User: The target is a TolA-like protein from Enterobacterales.

Target sequence: MVKKTLMLAGFALAIMASTPSYAADEPKATAAGSCDSGSLNDRSERGEQVRAIEAAINARITEPQRWKGKQCRIQLKFARDGMLVQASTSDGDKAYCEALVFAAAKAKFPAFTHPEIFHACKNTRLDMRG

Starting binder: QEEEEEELLEELLEELRRRRKELYKEKEQFNKRFDRIEKELKNNKSAEVLKRMRQEYQAFQQFLSRVLNFEEEAEELEEAQQ

Computed backbone of the complex, before any changes:
Amino acid sequence: MVKKTLMLAGFALAIMASTPSYAADEPKATAAGSCDSGSLNDRSERGEQVRAIEAAINARITEPQRWKGKQCRIQLKFARDGMLVQASTSDGDKAYCEALVFAAAKAKFPAFTHPEIFHACKNTRLDMRG
Amino acid sequence: QEEEEEELLEELLEELRRRRKELYKEKEQFNKRFDRIEKELKNNKSAEVLKRMRQEYQAFQQFLSRVLNFEEEAEELEEAQQ
Repeated sequence: MVKKTLMLAGFALAIMASTPSYAADEPKATAAGSCDSGSLNDRSERGEQVRAIEAAINARITEPQRWKGKQCRIQLKFARDGMLVQASTSDGDKAYCEALVFAAAKAKFPAFTHPEIFHACKNTRLDMRG
Repeated sequence: QEEEEEELLEELLEELRRRRKELYKEKEQFNKRFDRIEKELKNNKSAEVLKRMRQEYQAFQQFLSRVLNFEEEAEELEEAQQ
């Protein structure tokens, strides 16, 4: 344990390594266990998590009729307790995408109670529609 | 010696908990400012209010970068105790 304390101080490198270019990280293989809009109809605990995340964002959208017919692809990253640690958009209506990031900032997301759900959903991708 | 090292690790983990709390307090401040800007937009869609909204969005993205870096550091420390 303690022999790693110096490595943690030297692991300020992990901070430097974790701030590489904001050029998009390559998408991970999304075979089984990914949390994305394809999971919205999934009856599993993973599907429940994705629906809860989407619902949390939608609950913070003001004037939802304004966004009818709009689309936005949003990428989210979470800590284990559900705290939002990253939010970005990659495609869609610019105003709707901004509204979604503001909504995500205000949202209260469910904590992850199971490690496998956290690992699958800590990076969640949603195709949001007004 | 080992007890001193375990006490140091517990101190570092306690400090991580304190820093996490401070990040949540900061997030609450962003939420309050977002609520204020939304109220202003309902009342007045001026260029001035839109400019402040974009400034808050930029500040929030910078805050998220700090949260991400913190969570990566915390994960490494929590794994090191194994």

Model: All structures and binding effects here are predictions, not measurements, and may be mistaken.

User: What happens with Phe34 to Trp in the binder's first helix and Phe63 to His in its second?

Model: The pair ranks worse than the start, which remains the incumbent. Phe34 lies against the target's Phe102, Ala105 and Lys106, and Phe63 against its Met83. The variant cannot be placed reliably, so neither the added bulk nor the added polarity can be singled out.

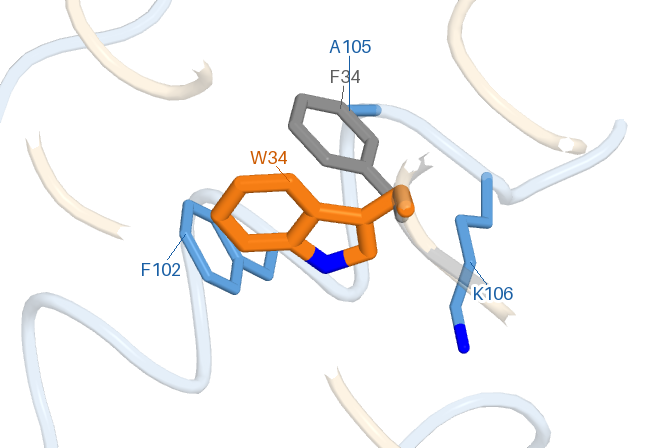
Phe34 to Trp, overlaid on the earlier pose, with the old side chain gray, the new one orange, and target Phe102, Ala105 and Lys106 blue. In every panel, a dashed line is a polar contact in that particular model; a bond that most other predictions lack is treated as absent in the text.

User: How about Arg52 to Ala with Gln61 to His, both in the second helix?

Model: This scores below the incumbent. Arg52 has no lasting target contact, while Gln61 hydrogen bonds to the backbone of target Ala87. Histidine may not reproduce that bond, but the variant's placement is too uncertain to tell.

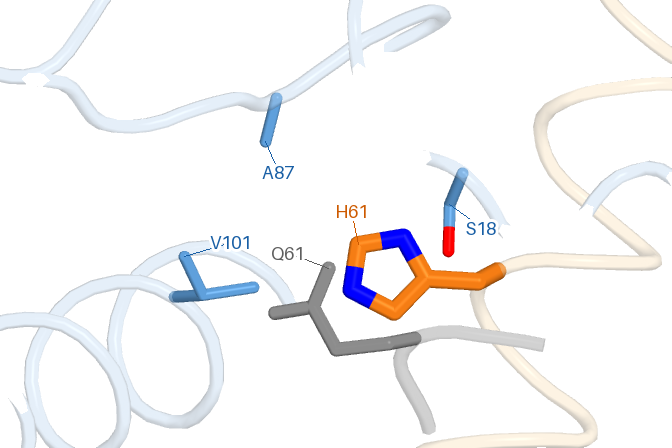
Gln61 to His, with target Ala87 and Val101.

User: And Leu68 to Val, Glu76 to Lys and Ala80 to Ser, further along that helix?

Model: Together they rank worse. Leu68 touches target Lys77 and Ala80 touches target Lys4, while Glu76 has no regular partner. No dependable arrangement emerges for the variant, leaving the cause open.

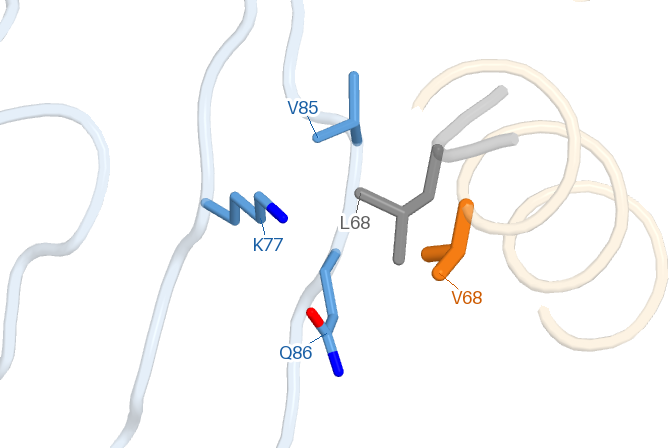
Leu68 to Val, beside target Lys77, Val85 and Gln86.

User: What about Lys27 to Arg in the first helix, with Tyr57 to Met and Leu68 to Glu in the second?

Model: This ranks better and becomes the incumbent. Glu68 turns a packing contact with target Lys77 into a salt bridge. Met57 keeps tyrosine's contacts with target Val101 and Phe102 and adds Glu98. Arg27 moves a backbone hydrogen bond from target Ala105 to Ala107 and leaves Met83. The new charge pair plausibly helps, though its effect is not isolated.

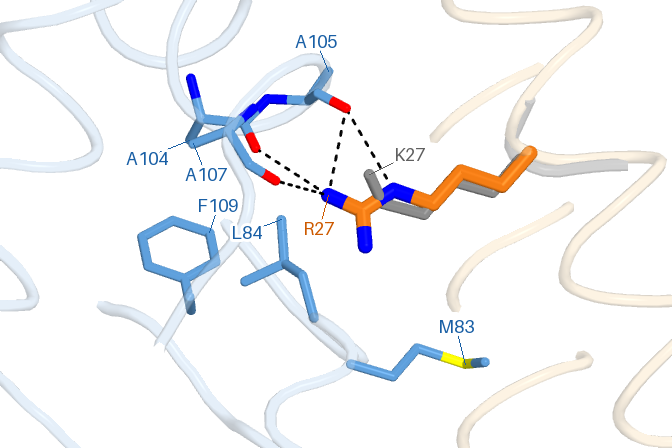
Lys27 to Arg, with target Met83, Ala105 and Ala107.

User: What follows from Arg27 to Lys and Asn31 to Ala in the first helix, plus Phe60 to Tyr in the second?

Model: The design scores far above the incumbent and replaces it. The restored Lys27 gives up the bond to target Ala107 and returns to Met83. Where Asn31 only grazes target Ala105 and Lys106, Ala31 settles against Lys106. Tyr60, like phenylalanine, rests on target Ala105. A smaller residue at 31 may let the helix sit closer, but the mutations share the credit.

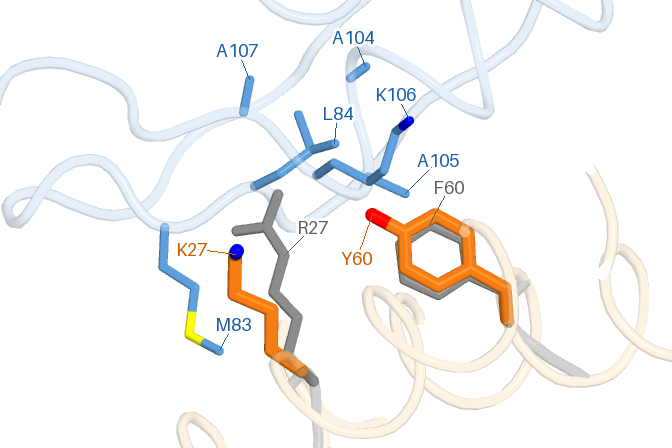
Arg27 to Lys and Phe60 to Tyr near target Met83, Ala105 and Ala107, with the old binder overlaid on the new pose.

User: What does Glu78 to Arg do, near the end of the second helix?

Model: It ranks better and is carried forward. Glu78 has no steady partner in the incumbent, and Arg78 sits near target Arg80, which should be repulsive. However, binder Glu75 gains a salt bridge to that arginine, and binder Phe34 regains target Lys106, so the benefit may be indirect.

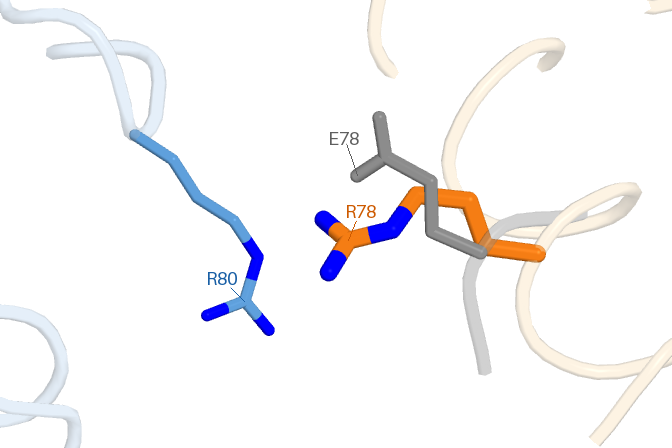
Glu78 to Arg, beside target Arg80.

User: And Val67 to Leu, in the second helix?

Model: Leucine scores below valine, which stays. Both touch target Met83 and Val85. Elsewhere, binder Arg20 loses its salt bridge to target Asp81, although other contacts appear. The longer side chain may fit less comfortably, but the local contacts do not explain the result.

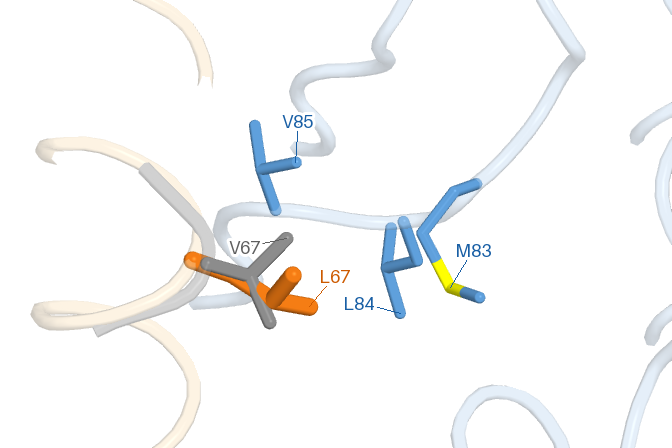
Val67 to Leu, with target Met83, Leu84 and Val85.

User: How does Tyr24 to Val fare, in the first helix?

Model: It ranks worse. Tyrosine lies against target Asp81 and Met83 and hydrogen bonds to the aspartate. The shorter valine reaches only Met83, suggesting that the link to Asp81 matters.

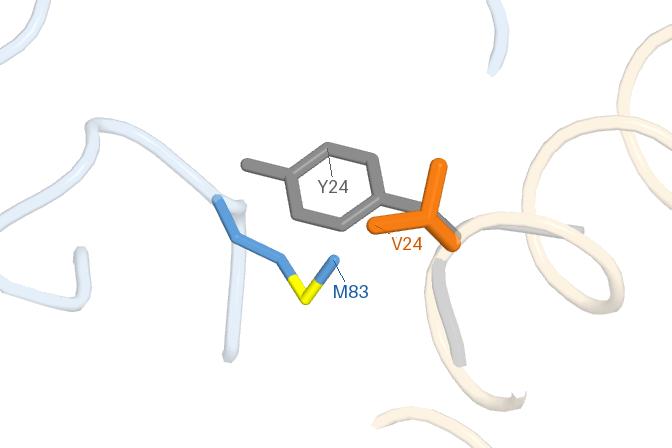
Tyr24 to Val beside target Met83, with the old binder overlaid on the new pose.

User: What about Tyr24 to Phe?

Model: That also ranks worse, so tyrosine stays. The ring still meets target Met83, but contact with Asp81 disappears. Since phenylalanine lacks only the hydroxyl, this round points to the hydrogen bond as a useful part of tyrosine's contribution.

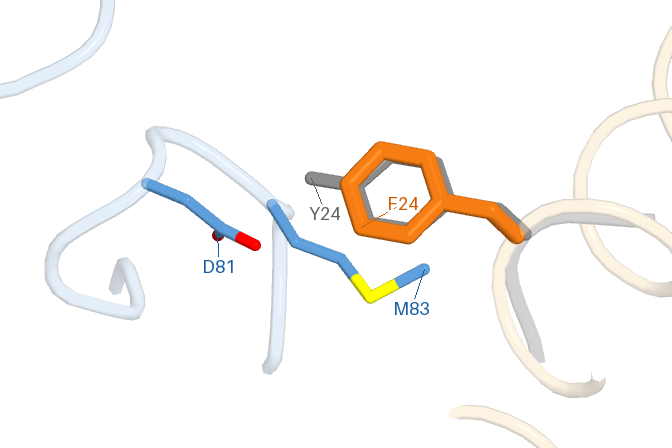
Tyr24 to Phe, with target Asp81 and Met83.

User: Suppose Ile37 to Phe in the first helix joins Val67 to Leu and Glu75 to Gln in the second?

Model: The result scores far below the incumbent. Position 37 loses target Phe102, and neutral Gln75 loses the salt bridge to target Arg80, while Leu67 keeps valine's partners. The binder shifts, pairing its Arg54 with target Glu98. Leu67 is unfavorable alone, and the lost contacts probably add to the cost.

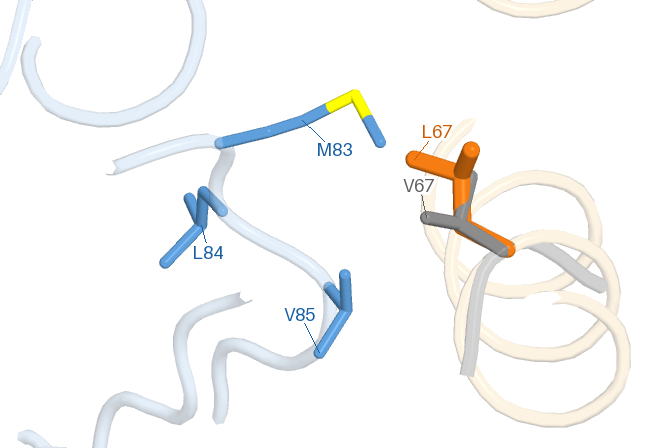
Val67 to Leu near target Met83 and Val85, with the old binder overlaid on the new pose.

User: What of Ala31 to Ser and Glu38 to Leu in the first helix, with Phe63 to Leu?

Model: They rank far worse. In the incumbent, Ala31 touches target Lys106, Glu38 pairs with that lysine and leans on target Phe102, and Phe63 covers target Met83. Leucine cannot supply the salt bridge, a possible cause, but the variant has no trustworthy placement to check.

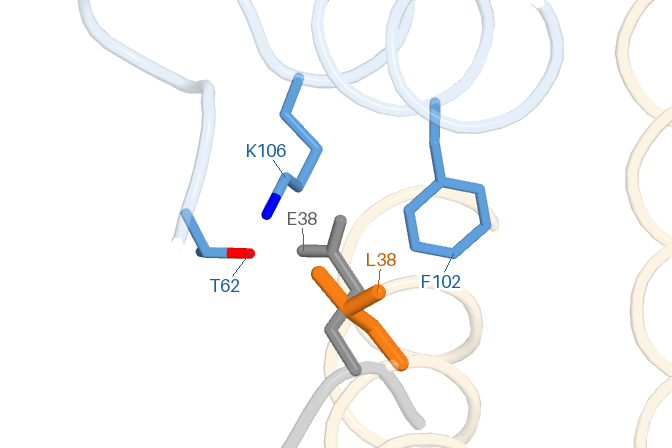
Glu38 to Leu, with target Thr62, Phe102 and Lys106.

User: And Lys27 to Arg with Tyr60 to Leu?

Model: This pair scores below the incumbent. Lys27 now bonds to the backbone of target Ala107, and arginine adds a bond to Ala105. Leu60 still touches target Ala105. Losing the broad aromatic face might hurt, but the contacts alone do not account for the drop.

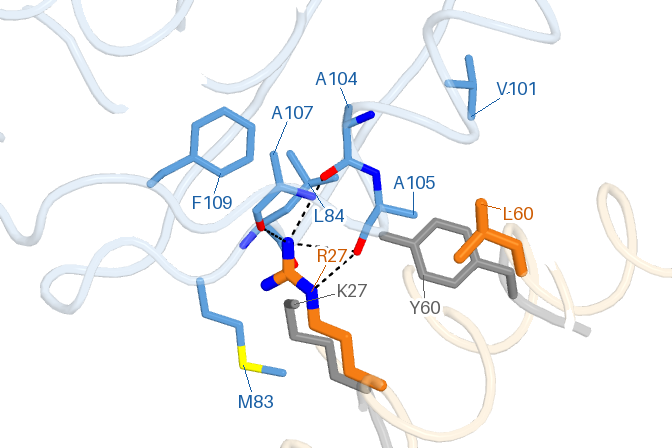
Lys27 to Arg and Tyr60 to Leu, with target Ala105 and Ala107.

User: What happens with Ile37 to Leu in the first helix and Met53 to Thr in the second?

Model: The pair ranks better, giving a new incumbent. Both original residues touch target Phe102. Thr53 keeps that contact and Leu37 lets it go, while binder Leu41 gains it and binder Glu68 picks up target Val85. Repacking around the aromatic ring may be the advantage, though neither mutation is tested alone.

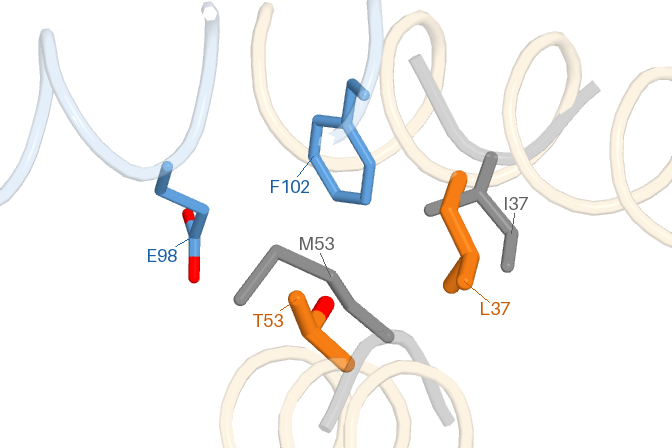
Met53 to Thr and Ile37 to Leu, with target Glu98 and Phe102.

User: How about Leu64 to Trp, Val67 to Thr and Glu68 to Arg, all in the second helix?

Model: These score far below the incumbent. Trp64 keeps leucine's contacts with target Leu84, Val85 and Gln86, adding Ala87 and a backbone bond to Leu84. Thr67 retains valine's partners. Arg68, however, loses the salt bridge to target Lys77 and the bond to Gln86, and the binder shifts. Charge reversal and bulk could both outweigh the added contacts.

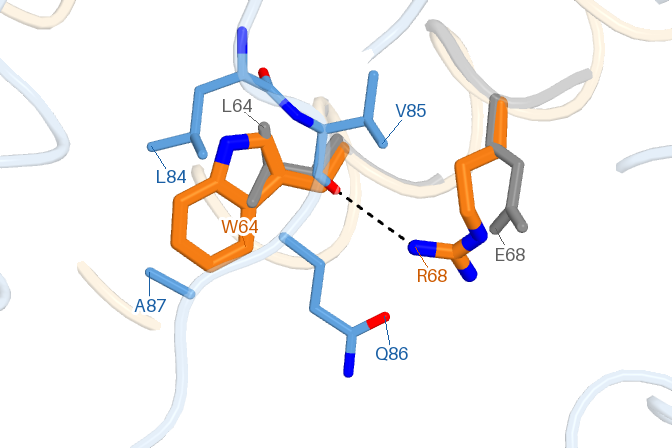
Leu64 to Trp and Glu68 to Arg along target Leu84 through Ala87, with the old binder overlaid on the new pose.

User: What do Arg20 to Gln, Tyr24 to Gln and Leu41 to Ala do in the first helix?

Model: The design ranks far worse. Gln20 replaces a salt bridge to target Asp81 with a hydrogen bond and packing. Gln24 keeps target Met83 but loses Asp81, and Ala41 falls short of target Phe102. Loosening both patches at once is a likely explanation.

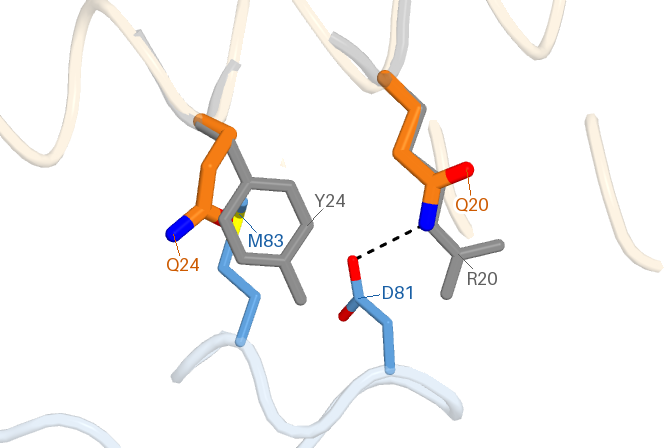
Tyr24 to Gln and Arg20 to Gln near target Asp81 and Met83, with the old binder overlaid on the new pose.

User: And Leu64 to Asn with Glu68 to Asp?

Model: That scores far below the incumbent. Polar Asn64 touches only target Val85, losing Leu84 and Gln86. Asp68 preserves the salt bridge to target Lys77 but no longer reaches Val85 or Gln86. The charge pair apparently cannot make up for thinner coverage of this strand.

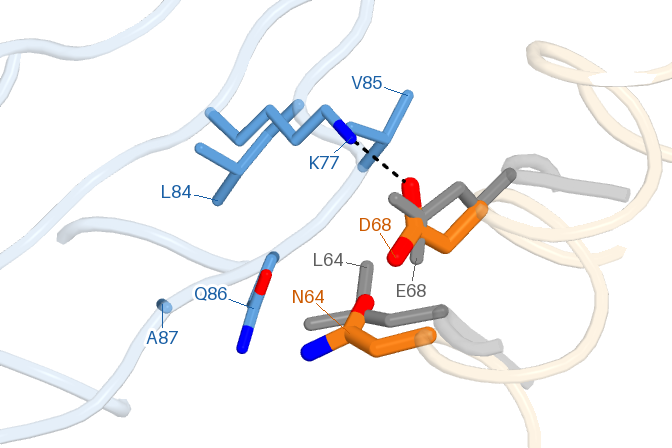
Leu64 to Asn and Glu68 to Asp, with target Lys77 and Leu84 through Ala87.

User: What about Tyr24 to Gln, Ala31 to Asp and Gln61 to Asn?

Model: The combination ranks far worse. In the incumbent, Tyr24 and Gln61 hydrogen bond to target Asp81 and Ala87 respectively, and Ala31 meets target Lys106. Shorter donors and a charge at a close contact could all hurt, but the modelled complex is too uncertain to say.

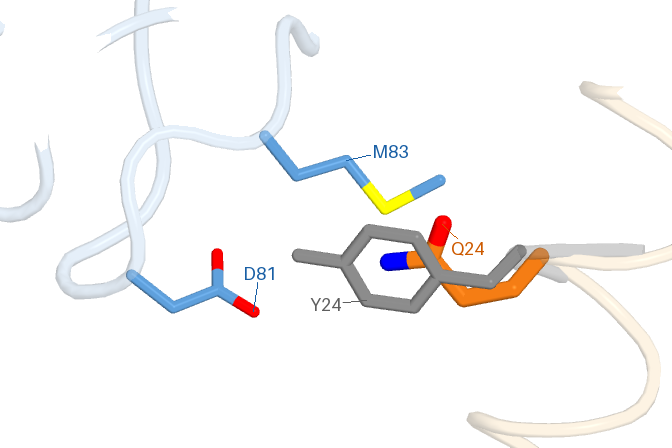
Tyr24 to Gln near target Asp81 and Met83, overlaid on the earlier pose.

User: How do Tyr24 to Arg, Phe34 to Leu and Arg78 to Tyr fare?

Model: They score far below the incumbent. Arg24 forms a salt bridge with target Asp81 and keeps Met83. Leu34 holds target Phe102 but trades Ala105 for Lys106, and Tyr78 finds no lasting partner. The binder shifts, and its Leu41, Met57 and Gln61 lose target Phe102, Val101 and Ala87 respectively. That wider disruption may outweigh the new charge pair.

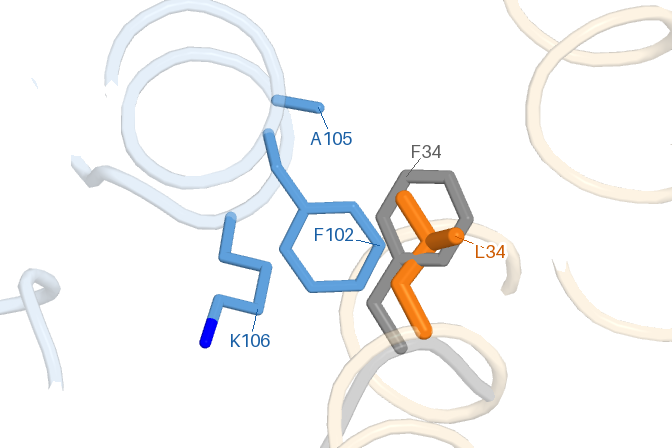
Phe34 to Leu near target Phe102, Ala105 and Lys106, with the old binder overlaid on the new pose.

User: Which design is best overall, and what does this target want?

Model: The incumbent from round thirteen ranks far better than the start and has a confidently predicted interface. It carries Asn31 to Ala, Ile37 to Leu, Met53 to Thr, Tyr57 to Met, Phe60 to Tyr, Leu68 to Glu and Glu78 to Arg.

Its sequence: QEEEEEELLEELLEELRRRRKELYKEKEQFAKRFDRLEKELKNNKSAEVLKRTRQEMQAYQQFLSRVENFEEEAEELREAQQ

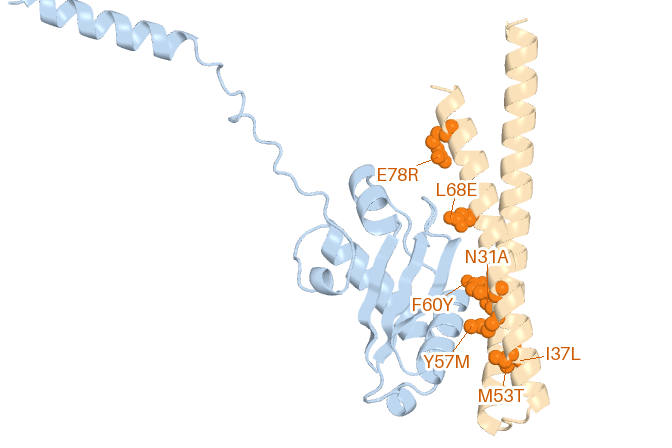
The whole final complex, with the target pale blue, the binder pale orange and side chains that differ from the start as orange spheres.

The predictions favor covering two largely nonpolar patches. Around the target helix bearing Val101, Phe102 and Ala105, the binder uses aromatic Phe34 and Tyr60, nonpolar Leu41 and Met57, and small Ala31 and Thr53. Along target Met83 through Gln86, it uses hydrophobic Phe63, Leu64 and Val67, with valine preferred over leucine at 67.

Around these patches, the predictions favor polar partners with enough reach: binder Arg20 and Tyr24 for target Asp81, binder Asp35 and Glu38 for target Lys106, binder Glu68 for target Lys77, and binder Glu75 for target Arg80. Binder Lys27 and Gln61 bond to the target backbone.

Single mutations support Tyr24, Val67 and Arg78 most directly; the other preferences are inferred from grouped mutations or modelled contacts. The predictions discourage removing the hydroxyl at binder position 24 and, less directly, reversing the charge at 68, putting polar or very bulky residues at 64, or giving up the aromatic rings. A new hydrogen bond or salt bridge is not expected to strengthen binding if the surrounding fit suffers.